The target is a pentapeptide repeat-containing protein from Cyanophyceae, possibly one domain of a longer chain. Proteins of this family coil into a regular helix of stacked β-strand turns, built from five-residue repeats.

Target sequence: MEAKEFLKRYASGARNFSGIELSGASLFNTKLSFINLSFADLSGADLRGGDLFGADLQSTNFRDANLAGVNLSRANLRGAKLYGADLRGANLRNARFVGIFYDPSTQFPDGFCPPAPPA

The site lies in loops. It includes small residues (S23, G24, G44), acidic ones (D46, D64, D86), the basic R63 and R88, and a stretch near the end of the chain with P104, S105 and Q107. A binder here meets charge, exposed backbone and a few nonpolar patches side by side.

The binder is a nanobody, numbered sequentially along the chain shown.

Starting nanobody: QVQLQESGGGLVQPGGSLRLSCAASGDVSSILKVGWYRQSPGKQRELVATINKFGSPFHVYSVKGRFTISRENAKNAWYLQMNSLKPEDTGVYYCHAALRRGRYSWGQGTQVTVSS

A model of the two together, with the target as the first chain:
Amino acid sequence: MEAKEFLKRYASGARNFSGIELSGASLFNTKLSFINLSFADLSGADLRGGDLFGADLQSTNFRDANLAGVNLSRANLRGAKLYGADLRGANLRNARFVGIFYDPSTQFPDGFCPPAPPA
Amino acid sequence: QVQLQESGGGLVQPGGSLRLSCAASGDVSSILKVGWYRQSPGKQRELVATINKFGSPFHVYSVKGRFTISRENAKNAWYLQMNSLKPEDTGVYYCHAALRRGRYSWGQGTQVTVSS
Repeated sequence: MEAKEFLKRYASGARNFSGIELSGASLFNTKLSFINLSFADLSGADLRGGDLFGADLQSTNFRDANLAGVNLSRANLRGAKLYGADLRGANLRNARFVGIFYDPSTQFPDGFCPPAPPA
Repeated sequence: QVQLQESGGGLVQPGGSLRLSCAASGDVSSILKVGWYRQSPGKQRELVATINKFGSPFHVYSVKGRFTISRENAKNAWYLQMNSLKPEDTGVYYCHAALRRGRYSWGQGTQVTVSS
């Protein structure tokens, strides 16, 4: 689904986008509070300055995504793939991030200590 | 479809420098990340460096400080500046583009040989 159609559906009240394909999407400064993007492909997406407050991001693919400055407060990031993702300045207050996947290229907010990745 | 064309390989003495280039054509807007991989004789292809569409580079430890990946968006071109070359850097260097929806493209490779 293209980013414009996705944003139209969200603006119309849709919240369940589990498994959606949005790789490379331009979602800069978008407000997506309480969205279900579990199992979605957001690899390479530009989410800078966005709002994902309370979002369901379980097992979401954020490989190489730009999440700088994003609001992830209360988000469920359990099992999310963050390889190469940029989360500098992101708000992770009260987020769940048990079992996240990351590598040395992942950039976390200052002072954030990521949990050990799953075996 | 994305087509990748490498150039800049060659024979160089230890301590020398080379600059590899990778030019992309086709559906270049689908490119999320470009990387350089190398395959040394008798070994599997290994990652050297990447740069994503936001300009964030990554270099593996063995080349950090010696190699620099960069991009020139206006030309849909990516470069690997290789300085202080060692014999263990010898191999075929491949350009790789990661694309939307889990697709990818490989270049044909360019030979780099470091020997006296």

In the starting model, CDR1 offers L32 against the target's G44 and K33 in a salt bridge with the target's D64. In CDR2, K53 hydrogen-bonds to the backbone of G24 and G44, F54 lies against G44, D46 and N66, and F58 covers P104 and S105. In CDR3, R100 and R101 both hydrogen-bond with S23.

The structures are modelled, and every binding effect described here is a computed prediction, not a measurement. Whether any of these designs really binds is unknown.

The first mutant combines L to I at position 32, A to R at position 98 and R to L at position 100. In the baseline, L32 touches G44, A98 has no lasting contact with the target, and the R100 side chain hydrogen-bonds to the backbone of S23. Predicted binding is improved, and this mutant becomes the baseline. I32 still sits on G44, R98 now lies along the target's R63 despite the matching charge, and L100 rests on S23. K53 keeps its bond to G44 but loses the one to G24. With three mutations together, the contacts can't say which one helps.

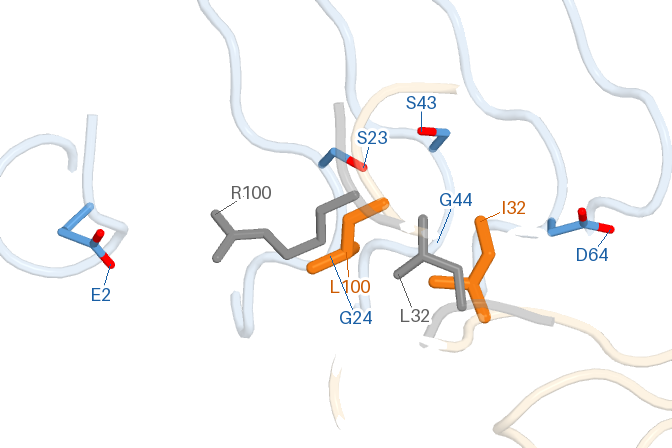
L32I and R100L, with the old side chains in gray, the new ones in orange and target residues including S23, G44 and D64 in blue. In every panel, a dashed line is a polar contact in that particular model; the text counts only contacts that most of the models share.

Another triple mutant takes I to L at position 32, K to S at position 53 and R to S at position 98. The baseline side chains here touch G44, hydrogen-bond to the backbone of G44, and lie against R63, respectively. The modelled interface deteriorates badly, and the baseline stays. The model settles on no reliable placement, so there are no new contacts to read. One plausible factor is that serine is too short to replace the reach of either K53 or R98.

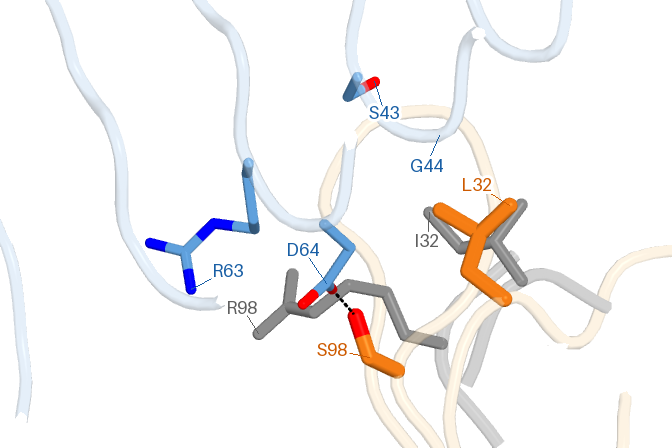
I32L and R98S, shown with target residues S43, G44, R63 and D64.

Here the mutations are K to L at position 33, F to K at position 54 and S to D at position 56. K33 forms the salt bridge with the target's D64, F54 lies against D46 and N66, and S56 hydrogen-bonds to Q107. The mutant is far inferior by the score and is dropped, with its binding position left uncertain. Leucine can't form a salt bridge, which probably contributes, though the three changes can't be separated.

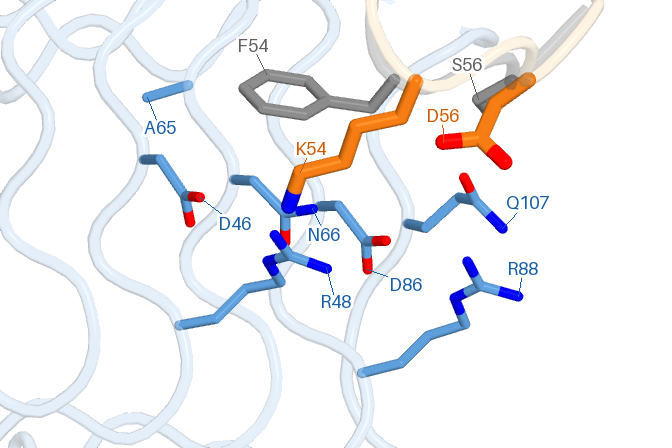
F54K and S56D, laid onto the earlier design's pose, with target residues D46, N66, D86 and Q107.

A CDR2 mutant brings together N to D at position 52, K to S at position 53 and F to Y at position 58. N52 has no lasting contact with the target, K53 hydrogen-bonds to the backbone of G44, and F58 covers P104 and S105. This combination is predicted to diminish binding sharply, so the baseline is kept. Its placement is too uncertain to show what replaces those contacts. The loss of K53's long side chain may matter, but the other two mutations could be just as responsible.

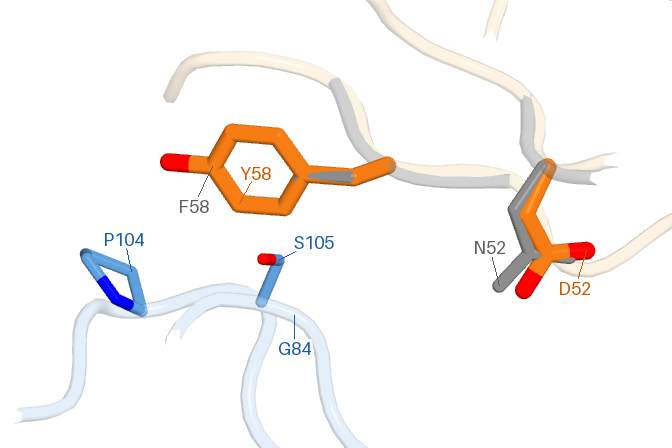
F58Y and N52D, laid onto the earlier design's pose, with target residues G84, P104 and S105.

A single mutation, K to R at position 53, keeps the positive charge on the side chain that hydrogen-bonds to the backbone of G44. It is predicted to boost binding, and R53 carries forward. The hydrogen bond remains, and R53 now also lies against G44. Nearby, I32 gains contact with the target's S43 and F54 with G44. Arginine's larger, flatter end group probably covers the glycine better while still bonding to the backbone.

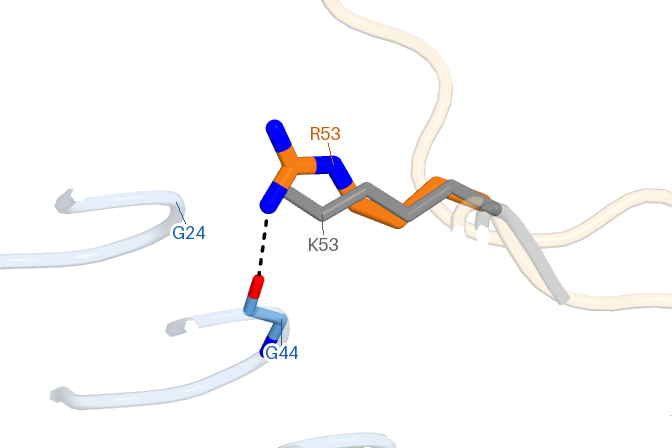
K53R beside target residues G24 and G44.

The following mutant joins I to L at position 32, F to A at position 54 and F to Y at position 58. I32 touches S43 and G44, F54 spans G44, D46 and N66, and F58 sits on P104 and S105. Predicted binding is greatly reduced and the baseline stands. No trustworthy interface emerges from the model. Alanine gives up the whole aromatic ring at position 54, a likely part of the cost, though not one this trial can isolate.

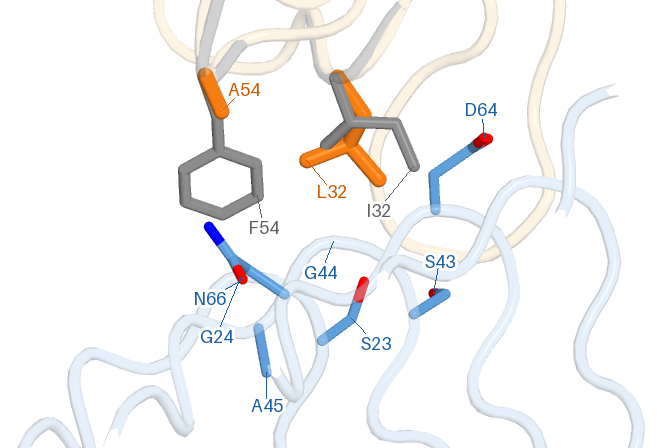
F54A and I32L, laid onto the earlier design's pose, with target residues S43, G44 and N66.

At position 100, L to E is tested alone. L100 rests on S23. The mutant is inferior by the score, plainly though not drastically, so L100 stays. E100 actually touches both S23 and G24, and I32 picks up a contact with D64. More contacts do not mean a better prediction here. Perhaps the charged glutamate gives up favorable water without gaining a partner that repays it.

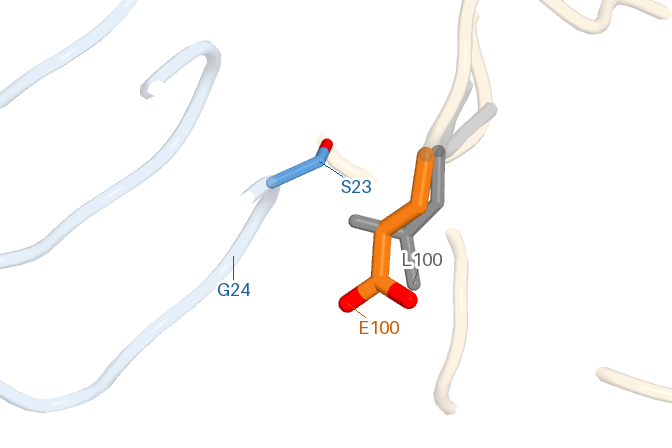
L100E beside target residues S23 and G24.

One mutant spans all three loops: I to N at position 32, F to Y at position 54 and L to I at position 100. In the baseline, I32 touches S43 and G44, F54 lies on G44, D46 and N66, and L100 rests on S23. The modelled interface is far worse, and the baseline is unchanged. Its pose is unreliable, so the contacts explain little. Asparagine puts a polar group where a nonpolar side chain sat, which may be part of the problem.

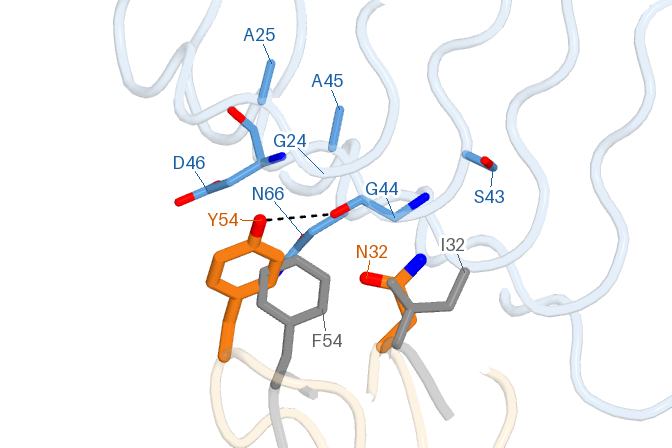
F54Y and I32N, with target residues S43, G44, D46 and N66.

The next pair is V to I at position 34 and S to L at position 56. V34 makes no lasting contact with the target, while S56 hydrogen-bonds to Q107. Predicted binding is improved, and both mutations enter the baseline. I34 still has no lasting contact, whereas L56 gives up the hydrogen bond and lies against D86. The larger nonpolar surface of leucine may help, but I34 could also contribute indirectly.

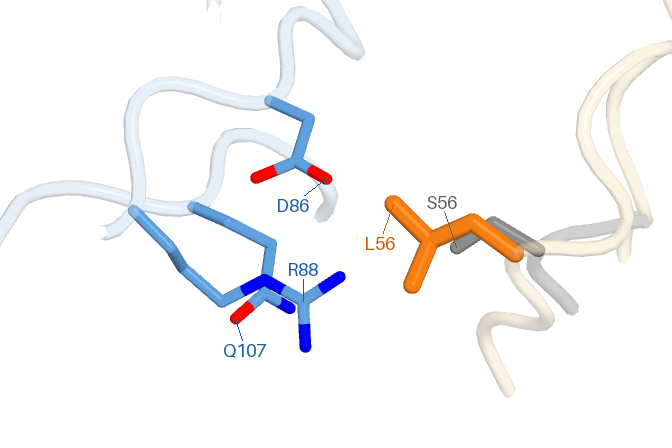
S56L beside target residues D86, R88 and Q107.

Position 56 is then changed alone, L to P. L56 lies against the target's D86. The result is a large predicted loss, and L56 is retained. The modelled placement is no longer dependable. Both residues are nonpolar, so polarity is not the obvious cause; proline's rigid ring, which restricts the backbone, is a likelier one.

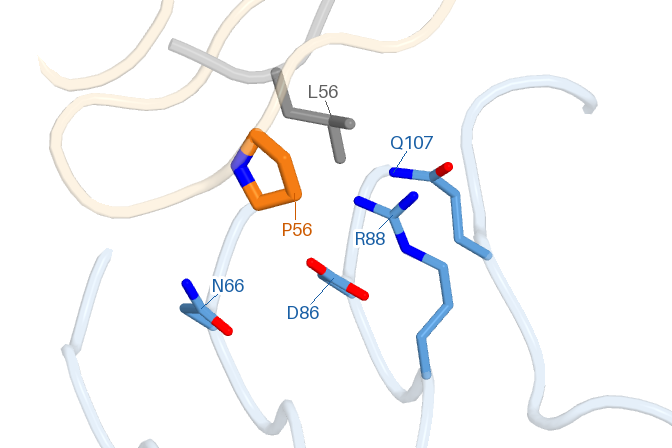
L56P with target residues N66, D86, R88 and Q107.

In CDR3, R to K at position 98 is paired with R to Q at position 101. R98 lies along the target's R63, and R101 makes only slight contact with E21 and S23. The mutant is far inferior by the score and is not kept. K98 loses lasting contact with the target, Q101 keeps just a light touch on S23, and I32 no longer reaches G44. Lysine keeps the charge but lacks arginine's broad end group, so charge alone may not be enough at position 98.

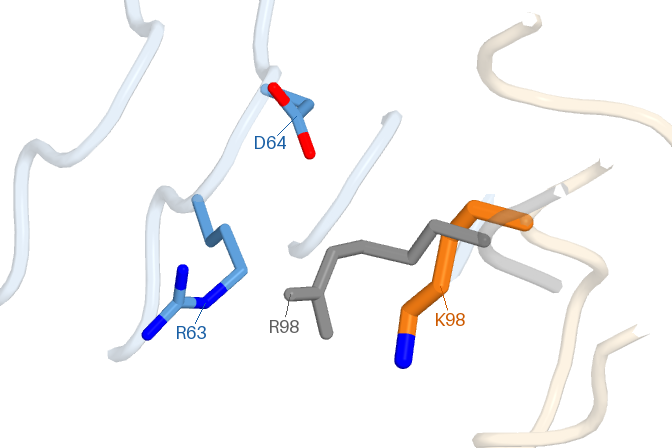
R98K beside target residues R63 and D64.

Three polar replacements come together in the mutant with K to N at position 33, R to Q at position 53 and F to E at position 54. K33 holds the salt bridge with D64, R53 hydrogen-bonds to the backbone of G44, and F54 contacts G44, D46 and N66. Binding is predicted to fall steeply, leaving the baseline in place. The model offers no firm interface. The mutant gives up two positive charges and adds a negative one facing an acidic part of the target, an unfavorable change overall.

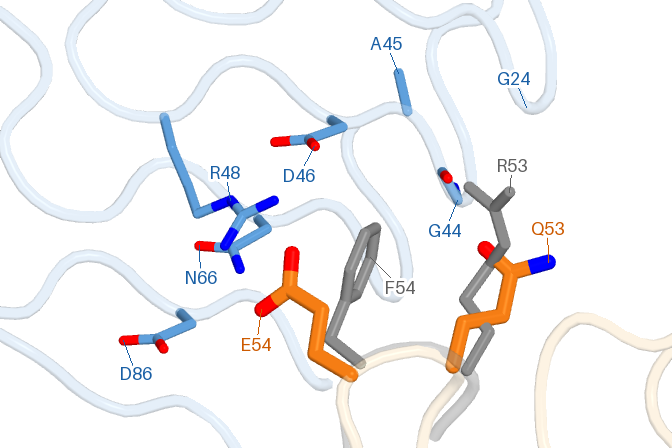
F54E and R53Q, laid onto the earlier design's pose, with target residues G44, D46, N66 and D86.

Another combination uses N to T at position 52, F to H at position 54 and R to H at position 98. N52 has no lasting contact, F54 lies on G44, D46 and N66, and R98 lies along R63. The modelled interface deteriorates severely, and the baseline holds. Again the pose is too doubtful to interpret. Histidine is aromatic but smaller and more polar than phenylalanine, so it may be a poor substitute at position 54, though the change at 98 could weigh as much.

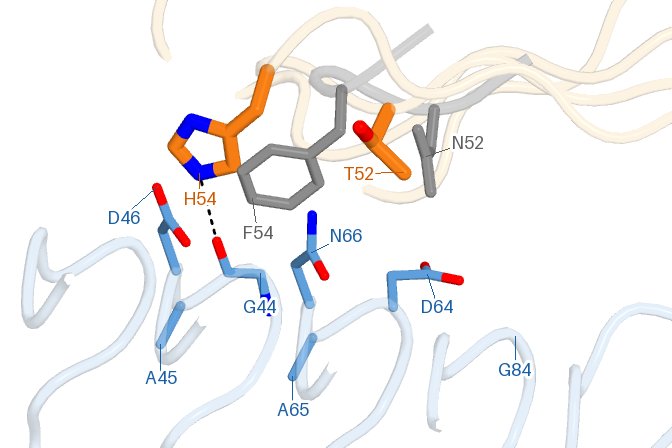
F54H and N52T with target residues G44, D46, N66 and G84.

L to R at position 100 brings back the starting residue in the improved setting. L100 rests on S23. Predicted binding is reduced, so leucine remains. R100 touches S23 and hydrogen-bonds to its backbone, while the binder's R101 gains contact with E21. As with glutamate, the added contacts don't pay off, possibly because burying a charged group costs more than they return.

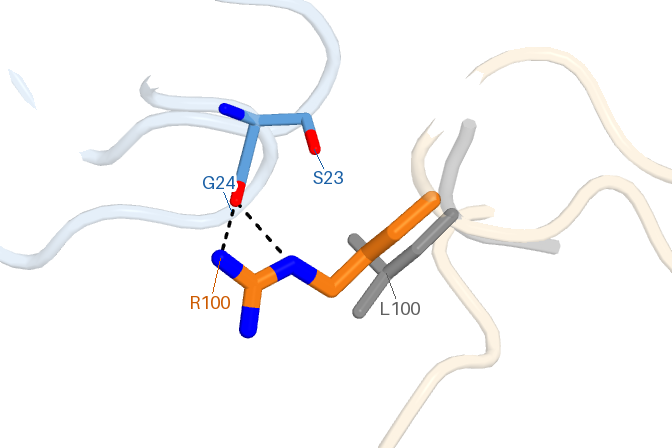
L100R beside target residues S23 and G24.

Back at position 56, L to Q swaps a nonpolar side chain for a polar one of similar length. L56 lies against D86. The mutant is inferior by the score, and the baseline keeps its leucine. Q56 still touches D86 and even hydrogen-bonds to it. That bond may not repay the water the polar group gives up.

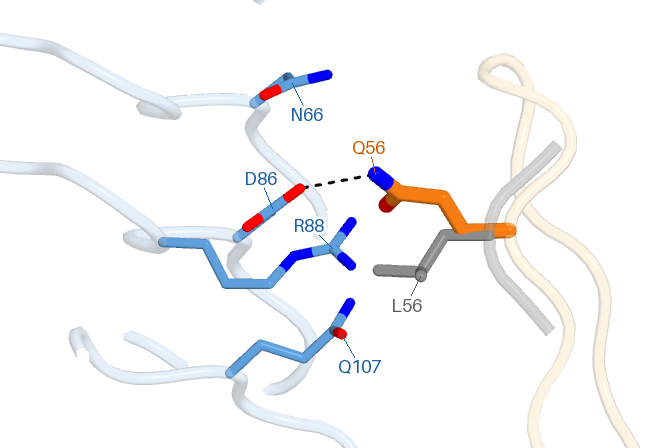
L56Q with target residues N66, D86, R88 and Q107.

A further mutant pairs R to T at position 53 with F to V at position 58. R53 hydrogen-bonds to the backbone of G44, and F58 covers P104 and S105. Predicted binding drops heavily, and neither mutation is adopted. No dependable contacts replace the old ones. Both new side chains are much smaller, which probably leaves less of the target covered.

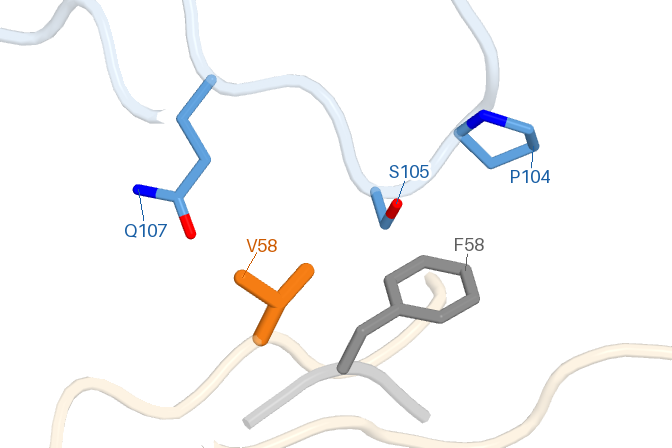
F58V beside target residues P104, S105 and Q107.

The overall best is therefore the baseline that took in V34I and S56L. It differs from the start by L32I, V34I, K53R, S56L, A98R and R100L, and is predicted to bind far better than the start, with moderate confidence in its modelled interface.

Final nanobody: QVQLQESGGGLVQPGGSLRLSCAASGDVSSIIKIGWYRQSPGKQRELVATINRFGLPFHVYSVKGRFTISRENAKNAWYLQMNSLKPEDTGVYYCHARLLRGRYSWGQGTQVTVSS

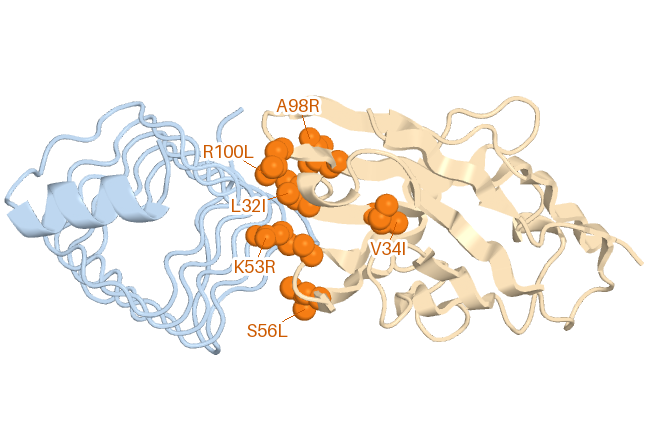
The whole final complex, with the target in pale blue, the binder in pale orange and the changed side chains as orange spheres.

What the predictions favor is a binder that matches this mixed surface piece by piece. The clearest evidence comes from mutations tested alone. Position 53 wants arginine rather than lysine, bonding to the backbone of G44 and covering it. Position 100 wants leucine against S23; glutamate and arginine both do worse despite richer contacts. Position 56 favors leucine beside D86 over glutamine and, above all, over proline.

Other lessons rest on combined mutations and are less certain. K33 seems worth keeping for its salt bridge with D64, since both mutants that lose it fare badly. Phenylalanine looks best at 54, against G44, D46 and N66, and at 58, against P104 and S105: no mutant that replaces either one improves the prediction. Arginine at 98 seems to suit the surface around R63, with serine, histidine and lysine all appearing in poor combinations. Isoleucine at 32 sits well on G44, but its advantage over leucine is never isolated, nor is the effect of isoleucine at 34.

What to avoid, then, is shortening the side chains that reach the target, placing negative charge near its acidic residues, putting proline at position 56, and assuming that an extra hydrogen bond or contact must mean stronger predicted binding.